# Reading a nanobody interface on racemase YgeA

The target is YgeA, a racemase from Bacillales. The site is mostly helical, with short loop segments, and mixes nonpolar, polar and charged side chains.

Target sequence: MKRIGIIGGLSAESTTHFYGALTKLYVEQHNDTDYPEIVLFSVRFQTFMNWSKAGEWDKFTNGLLNGLQALRASGADFAVIAANLPHVVFDEVEHESPLPLLHIADAVSASAHQRGFRRVALIGTLPTMNASFYHDRLKPFGIECMTPSVEHQMMIQEILDTELFRGIMTTEAEQKFIHIIDSMKEQGSDAVILGCTEIPMLISDTNSPLPVLDSTMLFVKKTLETALFG

Starting nanobody: EVQLVESGGGVVQPGGSLRLSCAASGFTKGLFAMYWYRQAAGIERELIASIFIPKYKKYVDSVKGRFTISRDNSENTMYLQMNSLRAEDTGLYYCATLDFLLGSFEVVWGQGTLVTVSS

The predicted pose of the binder on its target:
């Protein structure tokens, strides 16, 4: 059983959710509470978000590497970054990482392939939607990755910044997300990746016009499997 | 305040090439994401290419393999290299970026540069 290292803090609430989902999934599968050891390094949320908005990706990368050094020093056997946005710099981080890393888009891509999806919509933060790491990891499976219009991307980011990252949930925000997903369905998408941990606060299989790929939960599953089996 | 100035438009024959430039000013840090749009007569402005960080580039299908977007962060300049130009590529080309203002992102547009592809 491997010791799990988690880079969290993007956000603190989403990290709490990741931790809870990970331990809960273990208990549900094994009927005991002897889940793997977990080391968490929680980064300074606002500092990282400011760097992403200012395009200071070198500072963002170095901040993640500093956290990974702390996780290695604490005896973690591998690490995950418990958010989509930091995967913008995954290749740079992985190149210098003191620990083996998992990629959130690999977990999502495997699920999309297994479920037979051919064209998946991606919604998340602006950095996530403007990067190609989902596209790159889906492409080997022959799966196309689609993002919303720039206007819809800005609407999503505004809701994240002013509502969801602050724990605020409104019917208006839910309806806007549903409208955006429905627009992606009309453009030919057959599933939607929830590429930000906070989006499941509003969107699930029960209200989504498209089948949902919950990136956080898929990554939790992959993280646990890696700790148990290797 | 972010300001964008396009240059490099002109008249070119089908099959020819042009390189558009977009110079950005008013940034205190590096550029976030940058976009090229085009507007043909009687048509709404359409996104044709985007660049986030140098390795993350996206293109609409009609320009893939012919157009290349790039950026030079040292000069805060974005480029669009247009090869194998076709008559249907004729239009006004705008660069755009996102400016973070008062807690939200706002789209900033350049004034546009005209590209005419005619024989």
């Amino acid at each position: 059983m491997k010791r799990i290292g988690i880079i969290g803090g993007l956000s603190a609430e989403s990290t709490t959710h990741f931790y809870g989902a990970l331990t809960k999934l273990y208990v549900e599968q094994h009927n005991d509470t002897d889940y793997p050891e977990i080391v968490l390094f929680s980064v300074r949320f606002q500092t990282f978000m400011n760097w992403s908005k200012a395009g200071e990706w070198d500072k963002f990368t170095n901040g993640l590497l500093n956290g990974l050094q702390a996780l290695r020093a604490s005896g973690a056997d591998f690490a995950v970054i418990a958010a989509n946005l930091p995967h913008v710099v995954f290749d740079e981080v992985e190149h210098e990482s003191p620990l083996p890393l998992l990629h959130i888009a690999d977990a999502v891509s495997a699920s999309a392939h297994q479920r037979g999806f051919r064209r998946v919509a991606l919604i998340g933060t602006l950095p996530t939607m403007n990067a190609s790491f989902y596209h790159d990891r889906l492409k080997p499976f022959g799966i196309e990755c689609m993002t919303p219009s720039v206007e819809h991307q800005m609407m999503i980011q505004e809701i994240l910044d002013t509502e969801l990252f602050r724990g605020i949930m409104t019917t208006e925000a839910e309806q806007k997300f549903i409208h955006i997903i429905d627009s992606m369905k009309e453009q030919g998408s057959d599933a939607v990746i929830l590429g930000c941990t906070e989006i499941p606060m509003l969107i699930s299989d029960t209200n989504s016009p498209l089948p949902v790929l919950d990136s956080t939960m898929l990554f939790v599953k992959k993280t646990l499997e890696t700790a148990l089996f290797g | 305040e972010v300001q964008l100035v396009e240059s490099g438009g002109g008249v070119v024959q089908p099959g020819g090439s042009l390189r558009l430039s977009c110079a950005a000013s008013g940034f205190t840090k590096g550029l976030f994401a940058m976009y090229w749009y085009r507007q043909a007569a009687g048509i709404e402005r359409e996104l044709i290419a985007s660049i986030f960080i140098p390795k993350y580039k996206k293109y609409v299908d009609s320009v893939k393999g012919r157009f290349t977007i790039s950026r030079d962060n040292s000069e805060n300049t974005m480029y669009l290299q247009m090869n194998s130009l076709r008559a249907e590529d004729t239009g006004l080309y705008y660069c755009a970026t996102l400016d973070f203002l008062l807690g939200s992102f706002e789209v900033v547009w350049g004034q546009g540069t005209l590209v005419t592809v005619s024989s």

All structures and changes in binding described here are computed, not measured. Numbering runs sequentially along each chain rather than by an antibody scheme. Each candidate carries replacements in the binder and is compared with its parent, the best design so far.

## F32Q + K55F + F100Y

Binder F32 in CDR1 rests on target L126 and P127, K55 in CDR2 forms a salt bridge with target E92, and F100 in CDR3 touches target K53. What happens when all three change?

Result: The candidate ranks far lower. It cannot be placed reliably on the target, so contacts cannot show which replacement is responsible.

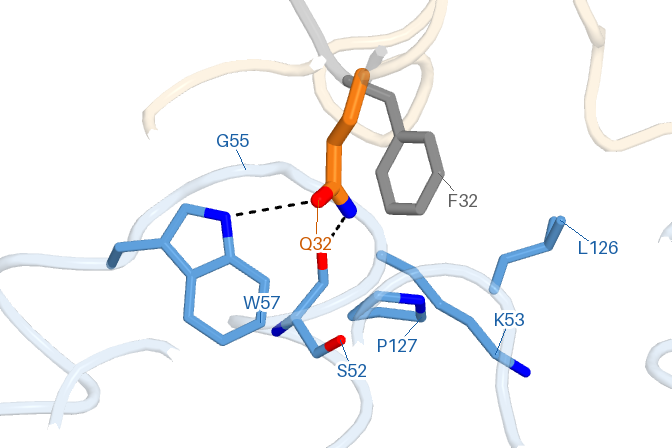
F32Q, with the old side chain gray, the new one orange and target residues, including W57, L126 and P127, blue. Throughout, dashed lines are the polar contacts of just the one model drawn; a bond that most other predictions lack is treated as absent in the text.

## V107L

Binder V107 in CDR3 lies against target M154. Does one more carbon matter?

Result: Predicted binding is much stronger, and this candidate becomes the parent. L107 still meets target M154. Binder K58 gains a hydrogen bond to target T147, and binder F100 reaches target L126 and Q157, while binder L98 and F105 leave that leucine. The longer side chain may let the interface settle differently.

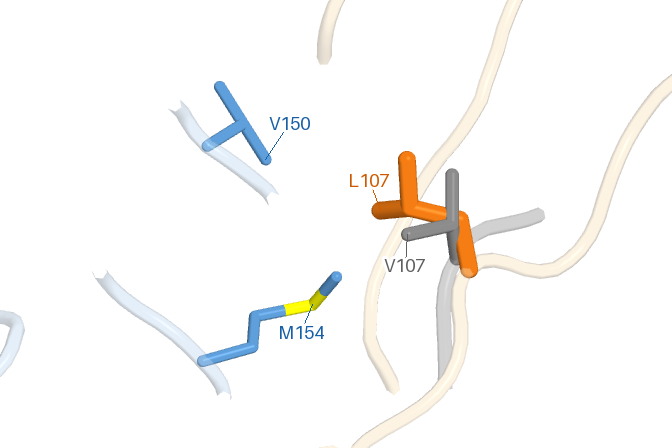
V107L beside target V150 and M154.

## Y56F

Binder Y56 in CDR2 touches target V88, A131 and S132 and hydrogen-bonds to the V88 backbone. What does removing its hydroxyl do?

Result: The replacement is predicted to be harmful and is dropped. F56 lies against target N130, A131, S132 and H135, and binder F52 loses target W57 and V88. The hydroxyl may help position CDR2 in this parent.

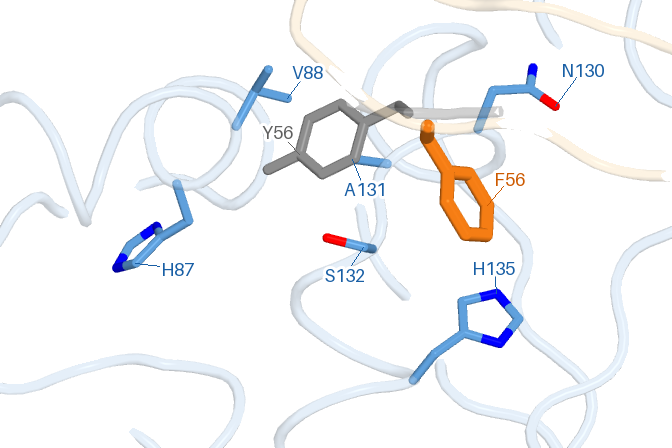
Y56F among target V88, A131, S132 and H135.

## G30R

Binder G30 in CDR1 only grazes target K53 and A54. How does arginine fare here?

Result: It ranks lower, so glycine stays. R30 hydrogen-bonds to the backbone of target G55, which does not explain the decline. Perhaps the loop needs glycine's flexibility.

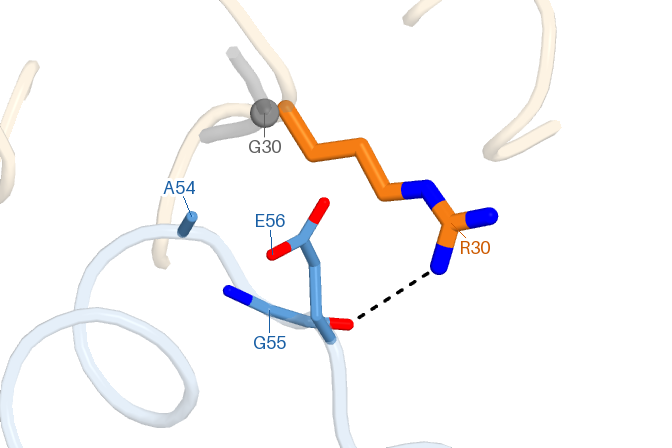
G30R near target A54, G55 and E56.

## Y56F + K58T + L101Y

In CDR2, binder Y56 hydrogen-bonds to the target V88 backbone, and binder K58 to target T147 and the M129 backbone. Binder L101 in CDR3 touches target N50 and K53. How does this combination compare?

Result: Predicted binding is much weaker, and the parent stands. F56 loses its hydrogen bond, T58 makes no lasting contact, and Y101 meets target K53 and A54. Binder F52 also loses target W57, V88 and A131. A loosened CDR2 is a plausible cause.

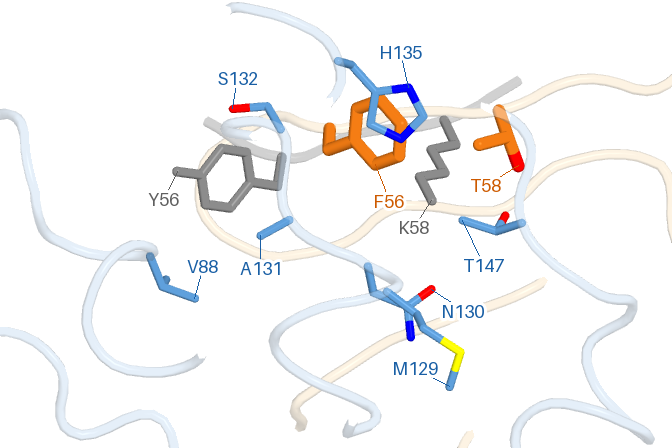
Y56F + K58T with target V88, M129, A131 and T147.

## I53L + Y56F

Binder I53 in CDR2 leans on target W57, while binder Y56 bonds to the target V88 backbone. What follows from replacing both?

Result: The pair is predicted to be harmless but brings no gain and is not kept. L53 still touches target W57, and F56 retains target A131 and S132. The hydrogen bond disappears again, yet binder F52 keeps its contacts, which may be why Y56F is tolerated here.

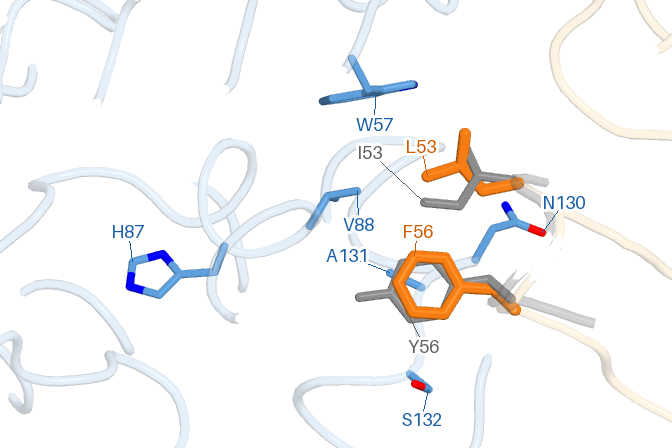
I53L + Y56F alongside target W57, V88, A131 and S132.

## A33F + I53L + F100Y

Binder A33 in CDR1 has no stable contact, I53 touches target W57, and F100 meets target K53, L126 and Q157. Where does this candidate rank?

Result: It ranks higher, and all three replacements carry forward. F33 covers target L126, P127 and N130, L53 keeps target W57, and Y100 adds target P127. Binder F32 shifts from target L126 and P127 to A54 and G55, while binder K29 leaves target A54. A ring at position 33 plausibly suits the nonpolar leucine and proline, though its effect is not isolated.

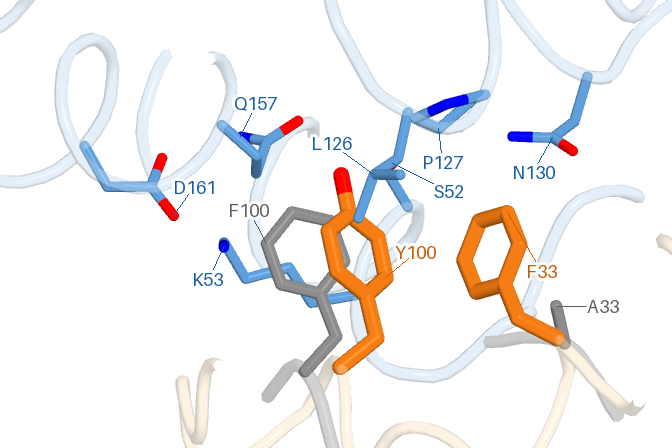
A33F + F100Y around target K53, L126, P127 and N130.

## K55R + L101V + F105I

Binder K55 pairs with target E92. In CDR3, L101 touches target K53 and A54, and F105 lies along target Q157, E158 and D161. What is the net effect of replacing them?

Result: Predicted binding is about the same, and the parent remains. R55 forms salt bridges with target D91 and E92 and bonds to the V88 backbone. However, V101 loses steady contact, I105 meets only target M154 and Q157, and binder Y100 leaves target P127. Gains and losses may cancel.

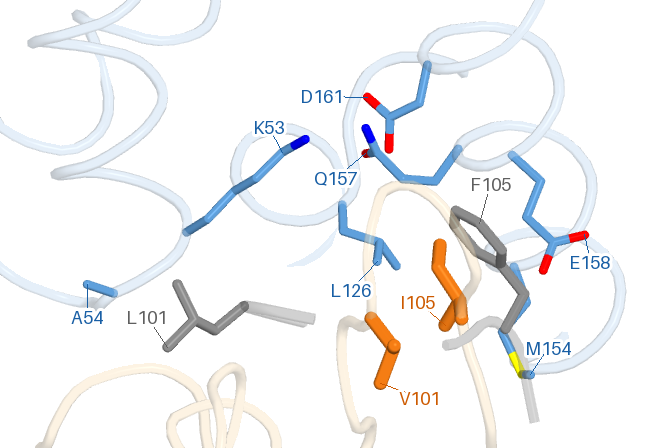
L101V + F105I with target K53, A54, M154 and Q157.

## K55R + Y100M

Binder K55 pairs with target E92, and binder Y100 spans target K53, L126, P127 and Q157. How do arginine and methionine compare?

Result: Together they are predicted to be harmful, and neither is kept. R55 retains the salt bridge and bonds to the target V88 backbone, but M100 touches only target K53. Losing the ring's broad coverage is the likelier cost.

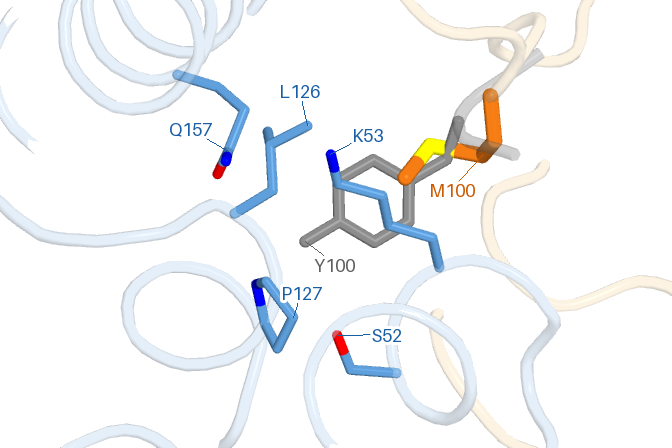
Y100M amid target K53, L126, P127 and Q157.

## F32Q + F105Y

Binder F32 now rests on target A54 and G55, and binder F105 on target Q157, E158 and D161. What does adding polar groups do?

Result: The candidate ranks far higher and becomes the parent. Q32 hydrogen-bonds to target W57 and the backbones of S52 and K53, while touching G55. Y105 keeps the ring's contacts and adds a hydrogen bond to target D161. Binder K29 gains a salt bridge with target E56.

Either replacement could contribute, since both find polar partners. F32Q also appeared in the first candidate, with different companions; it may fit now because binder F33 covers target L126 and P127.

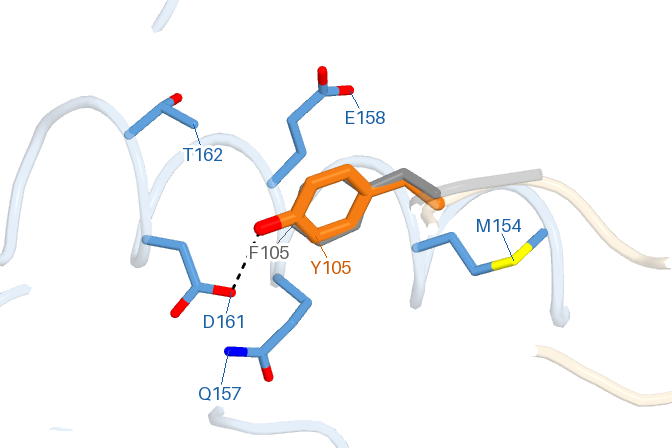
F105Y next to target Q157, E158 and D161.

## K29E + F33Y + Y105Q

Binder K29 in CDR1 pairs with target E56, F33 covers target L126, P127 and N130, and Y105 engages target Q157, E158 and D161. How does this trio fare?

Result: Predicted binding is weaker, so the parent is retained. E29 has no steady partner, Y33 loses target P127, and Q105 touches only target E158. Binder Y100 also loses target P127, though it gains hydrogen bonds to Q157 and D161. Charge reversal near a glutamate and reduced packing may both hurt.

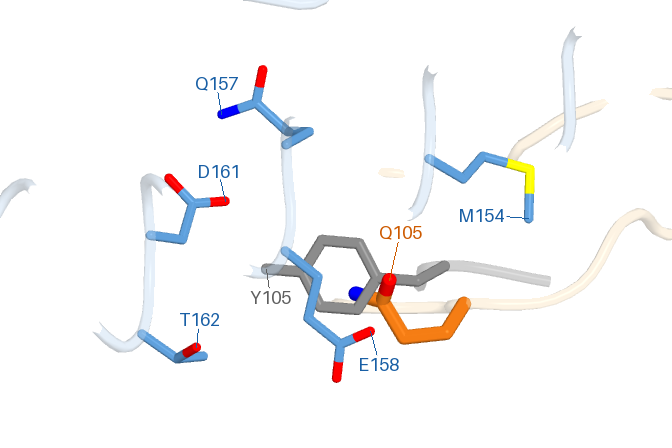
Y105Q facing target Q157, E158 and D161.

## E106V

Binder E106 in CDR3 just brushes target M154. Does removing its charge matter?

Result: The replacement is predicted to be harmless, without benefit, and is not adopted. V106 remains peripheral. Binder Y100 loses target L126, P127 and Q157, perhaps offset by new contacts from binder K58, L98 and Y105.

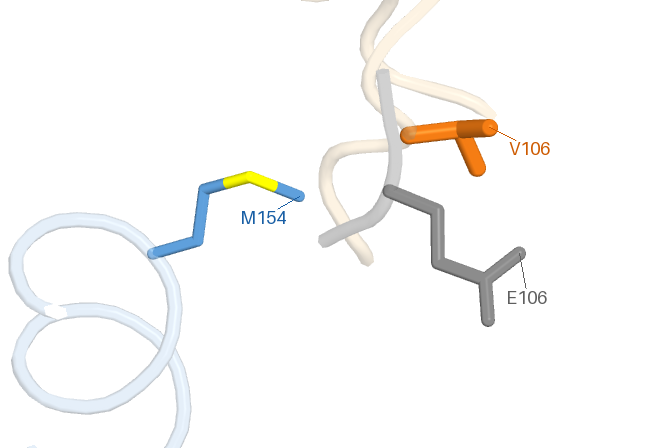
E106V near target M154.

## S50D

Binder S50 in CDR2 scarcely reaches target N130. What does a negative charge do here?

Result: The rank is essentially unchanged, and serine stays. D50 is just as marginal, while binder K58 trades its hydrogen bond to the target M129 backbone for one to N130, probably an even exchange.

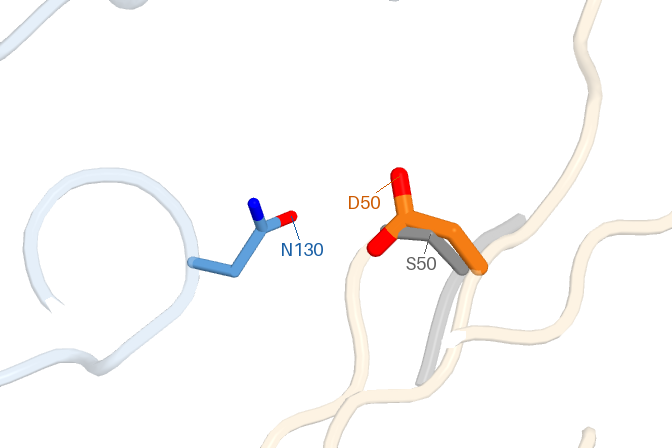
S50D beside target N130.

## F52M + Y105R

Binder F52 in CDR2 nestles among target W57, V88, P127, N130 and A131, while binder Y105 lies along target Q157, E158 and D161. What if flexible chains replace both rings?

Result: The candidate ranks lower and is set aside. M52 loses target W57 and V88, and neighbouring binder residues rearrange around that tryptophan. R105 forms a salt bridge with target E158 but gives up Q157 and D161. The charge pair apparently cannot repay the lost contacts.

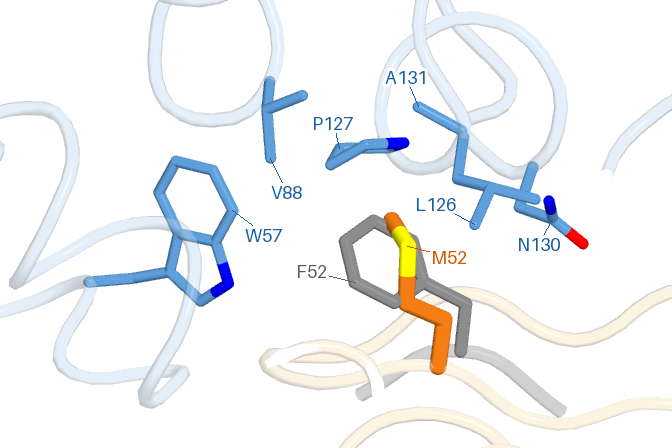
F52M among target W57, V88, P127, N130 and A131.

## The final design

The best design is the F32Q + F105Y candidate. It carries F32Q + A33F + I53L + F100Y + F105Y + V107L relative to the start and ranks far above it, with a confidently predicted interface.

Final sequence: EVQLVESGGGVVQPGGSLRLSCAASGFTKGLQFMYWYRQAAGIERELIASIFLPKYKKYVDSVKGRFTISRDNSENTMYLQMNSLRAEDTGLYYCATLDYLLGSYELVWGQGTLVTVSS

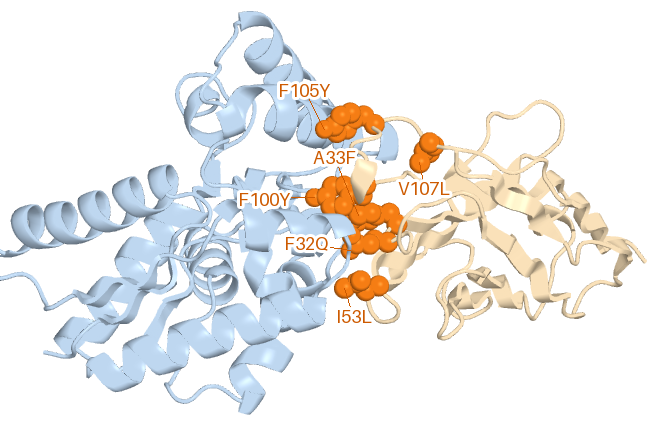
The whole final complex, with the target pale blue, the binder pale orange and side chains that differ from the start as orange spheres.

## What this target wants from a binder

The predictions favor aromatic rings at binder positions 33, 52 and 100, which together cover target W57, V88, L126 and P127. Leucine at binder 107, against target M154, is the one gain traced to a single replacement. At binder 53, either leucine or isoleucine reaches target W57.

Around this core, they favor polar groups with specific partners: binder Q32 with target W57 and nearby backbone, binder Y105 with target D161, and binder Y56 and K58 with the target V88 and M129 backbones. Positive charges at binder 29 and 55 match target E56 and E92.

They disfavor G30R and Y56F as single replacements. Candidates that remove the rings at binder 52 or 100, put glutamine or arginine at 105, shorten K58 or reverse the charge at 29 also rank lower, although those changes appear only in combination.